The target was a HicB family antitoxin from a toxin-antitoxin system of a Cloacimonadota bacterium.

Target sequence: MFKYKVEVNWSEEDHTFIANVPELKGCKTHGSTPIEAMEMAQDAIDGYIEMLKNLGDPVPTPLSVKDCSGRVTIRMKPNLHRDLINQAEVEGLSLNEYMIKNLKVKNDSRV

Starting binder sequence: MSEEQTERIIERESKNFPSYMKESFREMFEMVVDKYKKDPSLSDEEIEEEAENFIRFYKGQFGKYSNLQ

Backbone model:
């Protein structure tokens, strides 16, 4: 069963409802009602997946079910690495435990 | 296949498509052609044949709800 996001919008230009599957680039279909467009999207997804398999391309994992491994590798400057090791030792924790304890999800300020 | 040849094919094959299909076809055709061009085992003639195979597939799969012939 596919679990890709499907967006249904009215197109004034085409005078029909368009179902778009944003996780599958180019996968679009239409219907005279929103429900029909949604139903046609399922058929279009099947055809798109068949195309990917014929090309030897991986089938994208839907974002709704994507697994995270929990593993990450971090490179840092030596001085920071040393400071984290020292602070973890003060608290009686491994480096990994100390870093996990202090990691927070913040609002995105990377812009 | 050159980028100019790709564009000519897209315009030729999609000229009678509804707007959403023109966008859909372009996105998928460019992706497919780009994939074949990166395959060193395919000649230019083989790439063109595969592109034509994709066009027939697209029209059969995504064009079956369109009254464009």
């Amino acid at each position: 069963m596919f679990k890709y996001k499907v967006e249904v919008n009215w197109s004034e230009e085409d005078h029909t409802f368009i179902a778009n599957v944003p996780e599958l680039k180019g996968c679009k279909t239409h219907g005279s009602t929103p429900i029909e467009a949604m139903e046609m999207a399922q058929d279009a997804i099947d055809g798109y997946i068949e195309m990917l398999k014929n090309l030897g391309d991986p089938v994208p994992t839907p974002l709704s079910v994507k697994d995270c491994s929990g593993r990450v590798t971090i490179r840092m400057k030596p001085n920071l690495h040393r400071d984290l090791i020292n602070q973890a030792e003060v608290e009686g924790l491994s480096l990994n435990e100390y870093m996990i304890k202090n990691l927070k999800v913040k609002n995105d300020s990377r812009v | 296949m050159s980028e100019e040849q790709t564009e000519r094919i897209i315009e030729r094959e999609s000229k009678n498509f509804p707007s959403y299909m023109k966008e859909s076809f372009r996105e998928m055709f460019e992706m497919v052609v780009d994939k074949y061009k990166k395959d060193p085992s395919l000649s230019d003639e083989e790439i063109e044949e595969e592109a034509e195979n994709f066009i027939r597939f697209y029209k059969g799969q995504f064009g079956k709800y369109s009254n464009l012939q």

All structures and binding effects described here were computed, not measured.

## Mutant 1

The binder's glutamate 23 went to tryptophan, serine 24 to arginine and tyrosine 65 to aspartate. The first two had rested on target Lys28, with Ser24 also hydrogen-bonding to the target's Gly26 backbone, while Tyr65 had engaged target His30, Met40 and Asp43. Predicted affinity decreased sharply, and the starting design remained the running best. No reliable complex emerged. Arginine may have crowded a close backbone approach, and aspartate may have repelled target Asp43.

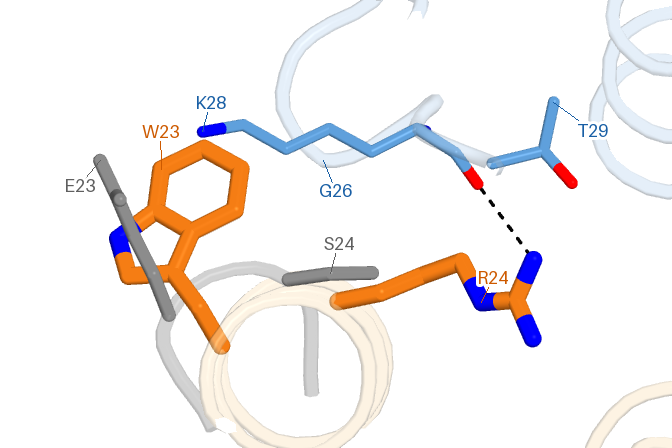
Serine 24 to arginine and glutamate 23 to tryptophan, with old side chains gray, new ones orange, and target Gly26, Lys28 and Thr29 blue. Dashes in these pictures mark polar contacts in a single prediction; the discussion ignores those that don't recur across predictions.

## Mutant 2

The edits, all in helix 2, were tyrosine 20 to histidine, glutamate 27 to glutamine and methionine 28 to arginine. Tyr20 had covered target Asp14, Ile18 and Lys28 through His30; Glu27 had met target Lys25 and Gly26; Met28 had touched target Gly26, Tyr48 and Met51. The set was predicted to be harmless, but offered no gain and was dropped. Histidine covered less surface yet still hydrogen-bonded to target His30, and the other replacements kept their partners, which probably explained the tolerance.

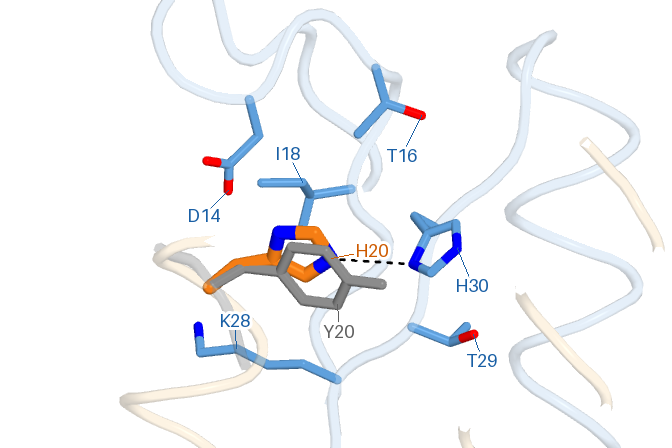
Tyrosine 20 to histidine, beside target Asp14, Ile18 and His30.

## Mutant 3

Glutamate 23 to tryptophan and serine 24 to asparagine altered two residues lying on target Lys28, while lysine 35 to tryptophan removed a salt bridge to target Asp57. By the model, this mutant was far less likely to bind. It could not be placed with confidence, so the lost charge pair and crowding at binder position 24 were only plausible causes.

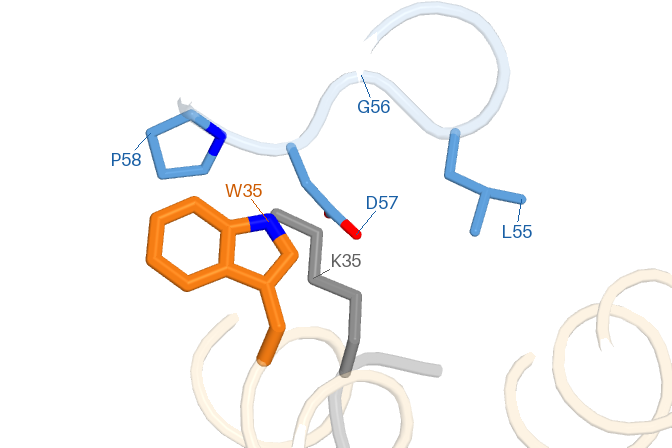
Lysine 35 to tryptophan, near target Leu55 and Asp57.

## Mutant 4

Serine 19 went to valine, glutamate 27 to aspartate and serine 66 to alanine. Ser19 had hydrogen-bonded to target Glu13 and Glu27 to the target's Gly26 backbone, whereas Ser66 had only grazed target His30. Together the edits were predicted to boost binding, and this became the running best.

Both hydrogen bonds disappeared, though Val19 and Asp27 still lay against the same partners; Ala66 made no lasting contact. In helix 3, binder Phe57, Phe62 and Tyr65 gained packing on target Glu50, Gly47 and Thr29, respectively. Better seating of that helix may have outweighed the polar losses, but no single edit could be credited.

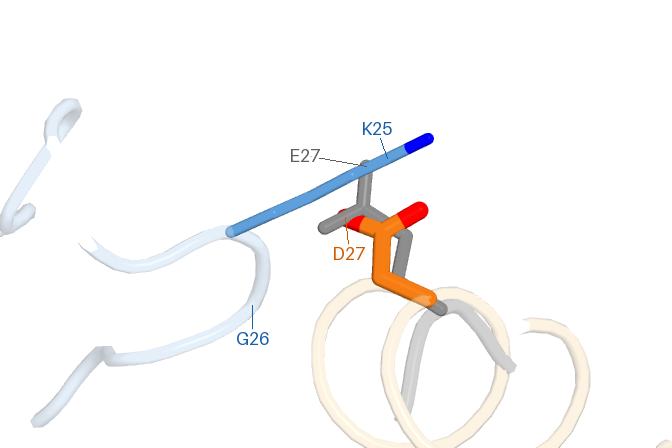
Glutamate 27 to aspartate, beside target Lys25 and Gly26.

## Mutant 5

Glutamine 5 to glutamate and glutamate 45 to lysine changed residues off the interface, and glutamine 61 to glutamate changed one that brushed target Gly47. Predicted affinity was essentially unchanged, and the running best stood. The binder's new Glu61 sat near target Glu50, but these like charges apparently cost little, unless the other edits compensated.

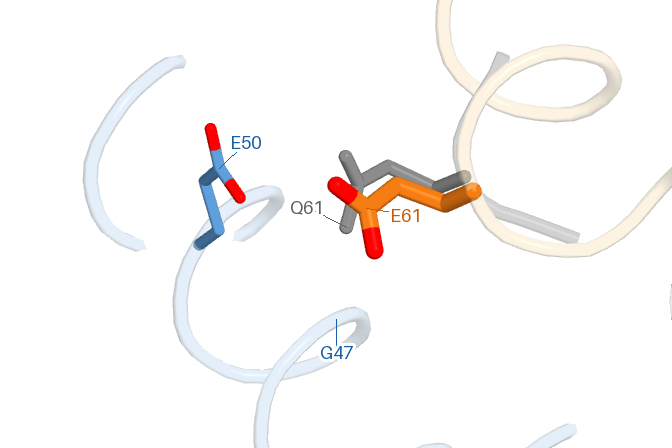
Glutamine 61 to glutamate, near target Gly47 and Glu50.

## Mutant 6

This mutant combined valine 19 to alanine, methionine 28 to phenylalanine and glutamine 69 to glutamate. Val19 had leaned on target Glu13, Met28 had spanned target Gly26, Tyr48 and Met51, and Gln69 had been free. A weaker binder was expected. Ala19 kept its contacts, but Phe28 lost target Gly26, and nearby binder Asp27 and Met31 also lost packing. The rigid ring perhaps fitted less well than flexible methionine.

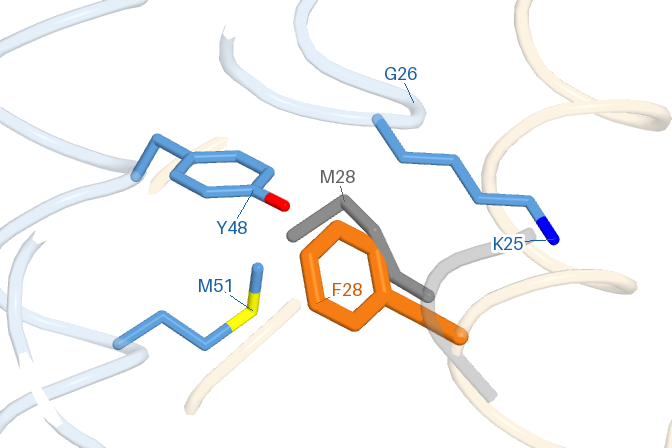
Methionine 28 to phenylalanine, among target Gly26, Tyr48 and Met51.

## Mutant 7

Valine 19 went to leucine, serine 24 to lysine and tyrosine 65 to arginine. Val19 had touched target Glu13, while Ser24 and Tyr65 had hydrogen-bonded to target Gly26 and Asp43, respectively. The combination was predicted to be very harmful, and it gave no trustworthy arrangement. A long, positive side chain beside target Lys28 was one suspect, and losing the tyrosine ring was another.

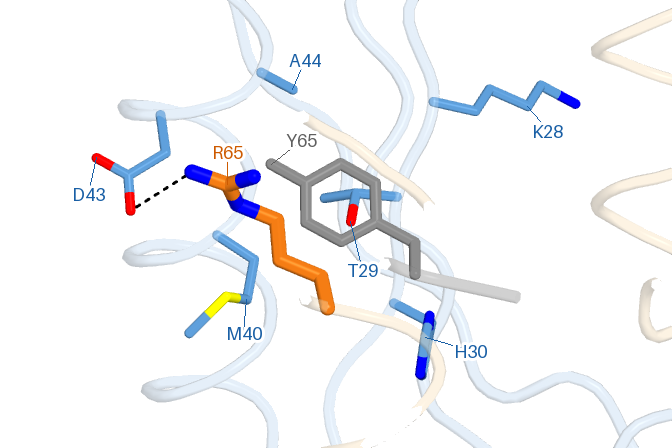
Tyrosine 65 to arginine, near target Thr29, Met40 and Asp43.

## Mutant 8

The edits were tyrosine 20 to isoleucine, phenylalanine 62 to isoleucine and leucine 68 to tyrosine. Tyr20 had lain across the target's strands, Phe62 against target Ala44 and Gly47, and Leu68 against target Asp14 and His30. Predicted affinity decreased. Ile20 retained target Ile18 and Lys28 but lost Thr29 and His30. Binder Ile62 kept both partners, and Tyr68 touched only target His30. Isoleucine at position 20 probably lacked the reach and polar tip this surface favored.

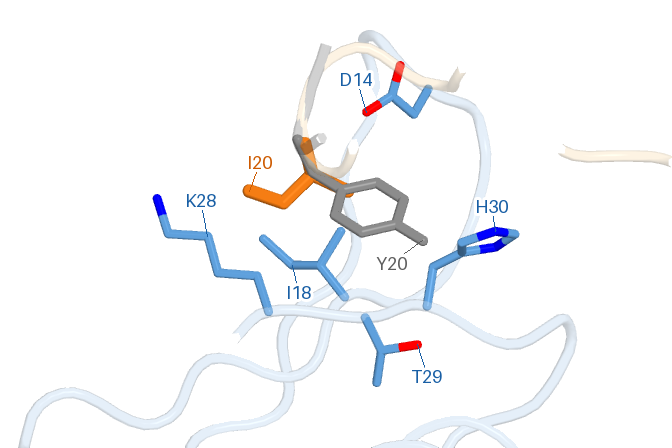
Tyrosine 20 to isoleucine, with target Ile18, Lys28, Thr29 and His30.

## Mutant 9

Proline 18 went to tyrosine, serine 24 to leucine and glutamine 69 to lysine. Pro18 had skimmed target Asp14, Ser24 had bonded to the target's Gly26 backbone, and Gln69 had no steady partner. These edits were predicted to diminish binding greatly. There was no dependable complex to inspect, but leucine could not replace the serine hydroxyl and may have been too large.

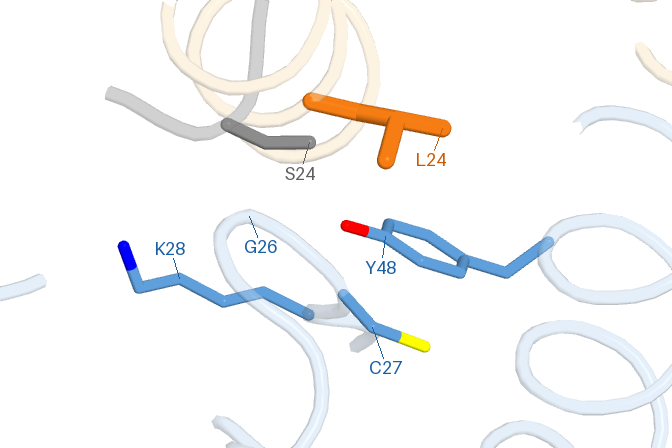
Serine 24 to leucine, near target Gly26, Cys27, Lys28 and Tyr48.

## Mutant 10

Tyrosine 20 to leucine replaced the ring on the target's strands. Lysine 35 to asparagine and lysine 64 to tyrosine replaced the salt-bridge partners of target Asp57 and Asp43. The result was expected to be a much weaker binder, and its placement was uncertain. Removing widely spaced anchors together probably left too little to orient it.

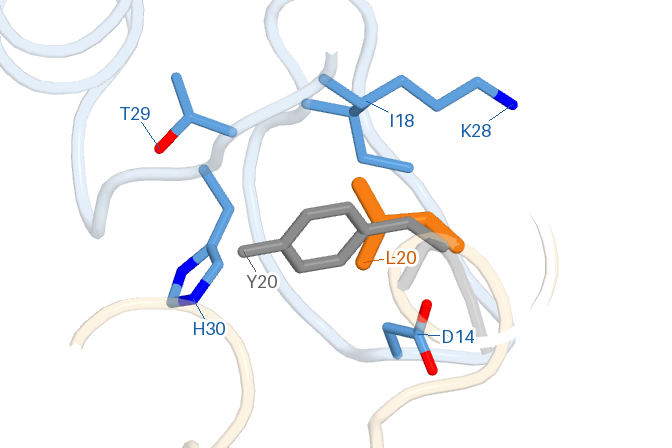
Tyrosine 20 to leucine, with target Asp14, Ile18 and His30.

## Mutant 11

Methionine 21 went to leucine, lysine 38 to alanine and glutamine 61 to glutamate. Only Gln61 had touched the target, lightly, at Gly47. The set was predicted to be helpful and was carried forward as the running best. Neither Leu21 nor Ala38 made steady contact, Glu61 again approached target Glu50, and binder Tyr65 lost target Met40. The contacts did not explain the gain. Leucine and alanine may have stabilized helix 2, since Glu61 had brought no evident benefit in mutant 5.

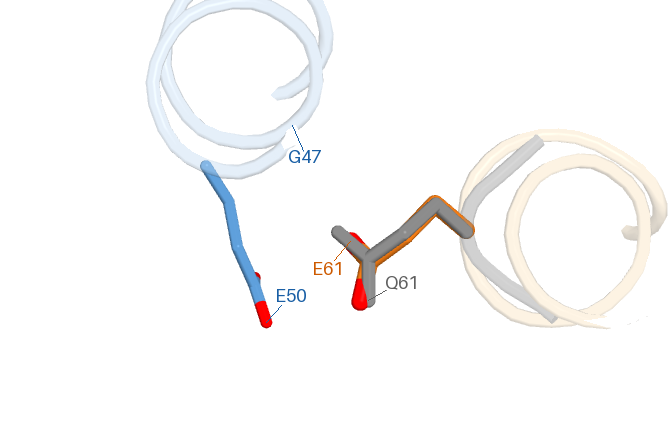
Glutamine 61 to glutamate, alongside target Gly47 and Glu50.

## Mutant 12

Here tyrosine 20 to serine accompanied lysine 35 to asparagine and tyrosine 65 to phenylalanine. Tyr20 had covered the target's strands, Lys35 had paired with target Asp57, and Tyr65 had hydrogen-bonded to the target's Asp43 and Ala44 backbone. Predicted affinity decreased steeply. Ser20 bonded to target Asp14 but packed only against Ile18, Asn35 formed no salt bridge, and Phe65 had no persistent contact. That last loss suggested that the hydroxyl had held Tyr65 in place.

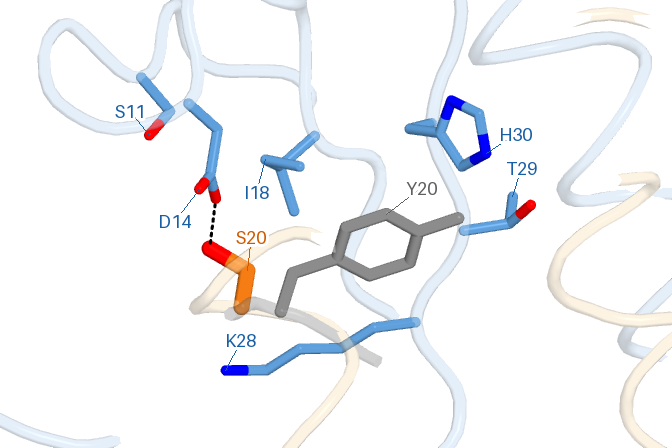
Tyrosine 20 to serine, near target Asp14, Ile18, Lys28 and His30.

## Mutant 13

Methionine 28 went to glutamine, tyrosine 65 to histidine and leucine 68 to valine. Met28 had touched target Gly26, Tyr48 and Met51, Tyr65 had bonded to target Asp43 and Ala44, and Leu68 had met target Asp14 and His30. The model made this mutant less likely to bind. Gln28 added a hydrogen bond to target Gly26, but His65 shifted to target His30 and Met40, Val68 disengaged, and binder Lys64 lost its salt bridge. The losses near the binder's C-terminus seemed the likelier cause.

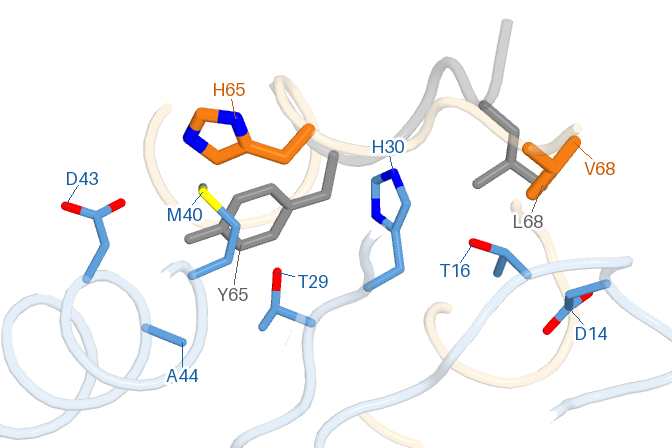
Tyrosine 65 to histidine and leucine 68 to valine, with target Asp14, His30, Met40 and Asp43.

## Mutant 14

The edits were valine 32 to arginine, phenylalanine 57 to leucine and asparagine 67 to leucine. Val32 had rested on target Leu55, Phe57 on target Glu50 and Met51, and Asn67 had just reached target His30. Predicted affinity increased, making this the running best.

Arg32 kept target Leu55 and added a salt bridge to target Asp57, a pairing suited to its aliphatic stem and charged tip. Leu57 lay on target Asn54 and Leu55, while Leu67 had no steady partner. Binder Phe54, Tyr58 and Glu61 gained packing along the target helix, although binder Met28 and Met31 lost target Met51. The charge pair and a closer fit of helix 3 could both have contributed.

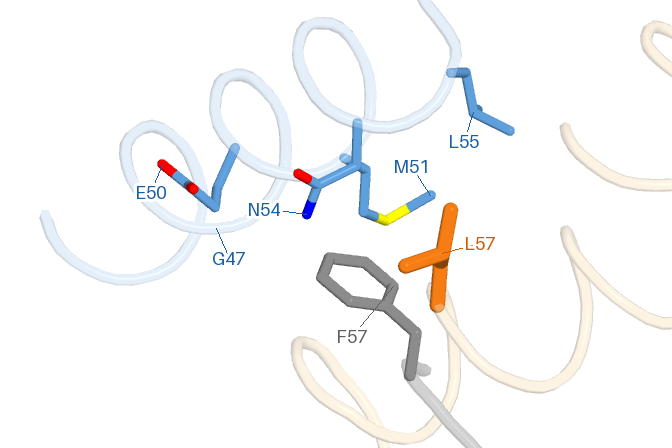
Phenylalanine 57 to leucine, beside target Glu50, Met51, Asn54 and Leu55.

## Mutant 15

Leucine 21 went to tyrosine, serine 24 to asparagine and leucine 68 to tyrosine. Leu21 had grazed target Lys28, Ser24 had bonded to target Gly26, and Leu68 had held target His30 through packing and a backbone hydrogen bond. A far weaker binder was expected, and no convincing complex formed. Every mutant that enlarged Ser24 had behaved this way, suggesting that even asparagine exceeded the available space.

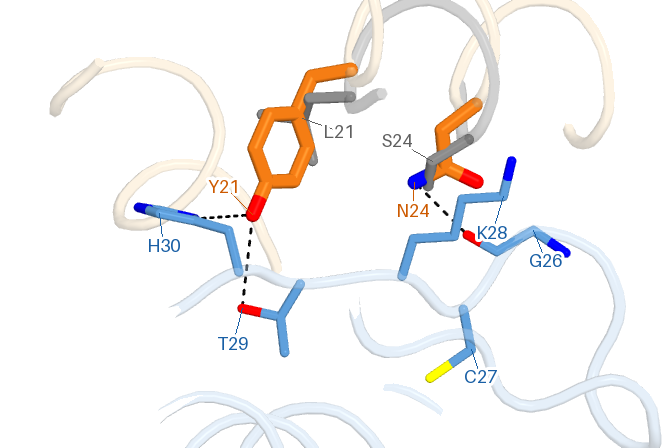
Serine 24 to asparagine and leucine 21 to tyrosine, along target Gly26 through His30.

## Mutant 16

Tyrosine 20 to valine came with methionine 31 to leucine and the reversal of leucine 57 to phenylalanine. Tyr20 had spanned the target's strands, Met31 had brushed target Lys25 and Tyr48, and Leu57 had touched target Asn54 and Leu55. The edits were predicted to diminish binding severely. Val20 missed target Thr29 and His30, and Leu31 made no stable contact. Phe57 regained target Met51 as binder Tyr58 lost it. Reduced strand coverage probably mattered, perhaps compounded by the reversal.

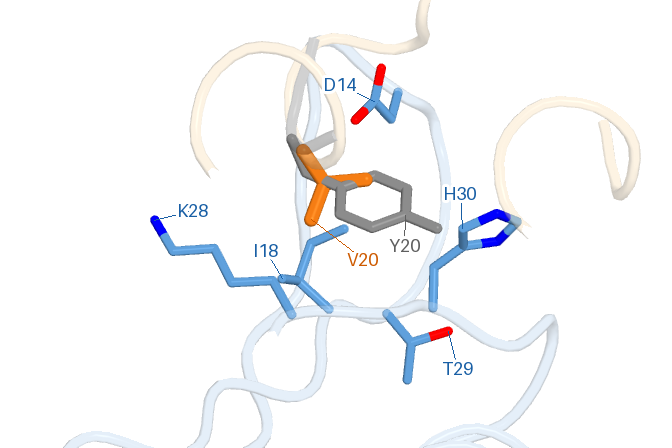
Tyrosine 20 to valine, with target Ile18, Lys28, Thr29 and His30.

## Mutant 17

Methionine 28 went to phenylalanine, phenylalanine 62 to tyrosine and leucine 68 to isoleucine. Met28 had touched target Gly26 and Tyr48, Phe62 had nestled among target Cys27, Ala44, Tyr48 and Met51, and Leu68 had held target His30. This was predicted to be strongly harmful. Tyr62 hydrogen-bonded to the target backbone at Gly26 and Lys28 but lost Ala44 and Met51. Phe28 traded target Gly26 for Met51, and Ile68 scarcely reached target His30. The new hydrogen bonds apparently could not repay the disturbed packing.

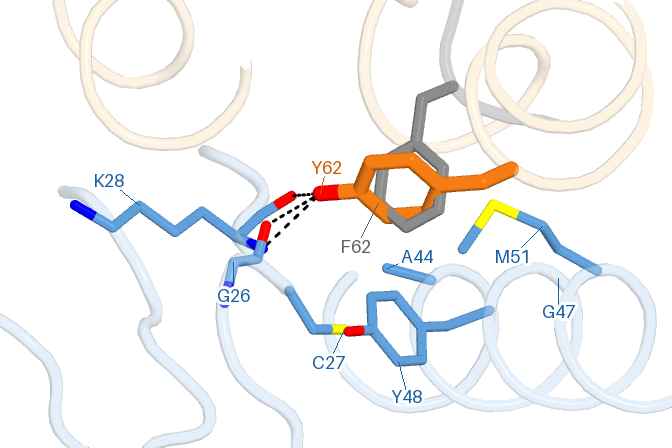
Phenylalanine 62 to tyrosine, among target Gly26, Cys27, Lys28, Ala44, Tyr48 and Met51.

## Mutant 18

The edits were tyrosine 20 to methionine, methionine 28 to serine and lysine 64 to phenylalanine. Tyr20 had covered the target's strands, Met28 had met target Gly26 and Tyr48, and Lys64 had paired with target Asp43. By the model, binding became much less likely. Met20 kept only target Ile18 and Lys28, and neither Ser28 nor Phe64 held a partner, so the damage was probably shared.

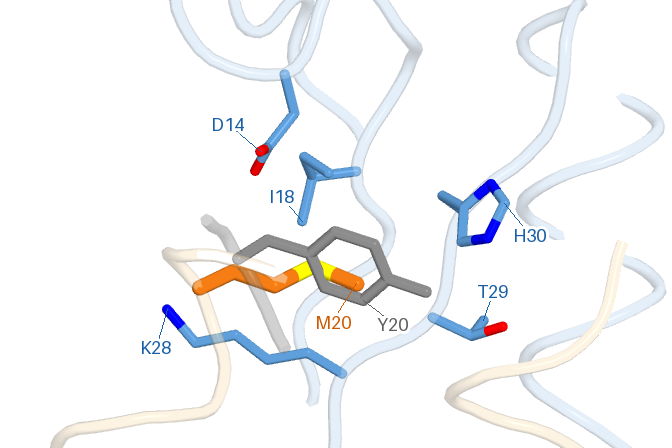
Tyrosine 20 to methionine, near target Asp14, Ile18, Lys28 and His30.

## What the predictions favored

The best design overall was mutant 14, which also carried the edits of mutants 4 and 11. Its interface was modelled confidently, and it was expected to be a much stronger binder than the starting design.

Final binder sequence: MSEEQTERIIERESKNFPVYLKESFRDMFEMRVDKYKADPSLSDEEIEEEAENFIRLYKGEFGKYALLQ

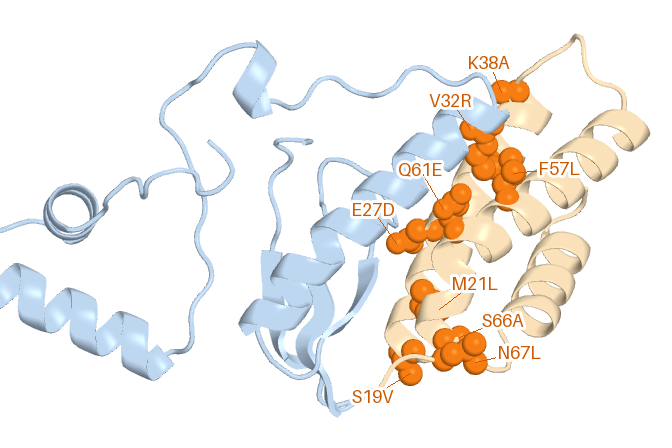
The final complex, with the target pale blue, the binder pale orange and side chains that differ from the start as orange spheres.

Because edits always came in groups, the preferences at single positions remained inferences. Against the target's strands and adjoining loop, the predictions favored a hydrogen-bonding ring at binder position 20 and a small serine at 24. Histidine was tolerated in place of Tyr20, whereas every nonaromatic replacement, and every enlargement of Ser24, accompanied lower predicted affinity. Binder position 28 seemed to suit a long, flexible chain such as methionine or arginine better than phenylalanine or serine.

Along the target helix, the favored binder offered a hydrophobic face of Phe54, Leu57, Tyr58 and Phe62, with Tyr65 bonding to target Asp43 and Leu68 resting on target His30 nearby. Positive side chains met the target's acids, with binder Arg32 and Lys35 facing Asp57 and binder Lys64 facing Asp43. The predictions argued against removing those charges, replacing Phe62, Tyr65 or Leu68 even with close relatives, or giving up packing merely to add a hydrogen bond.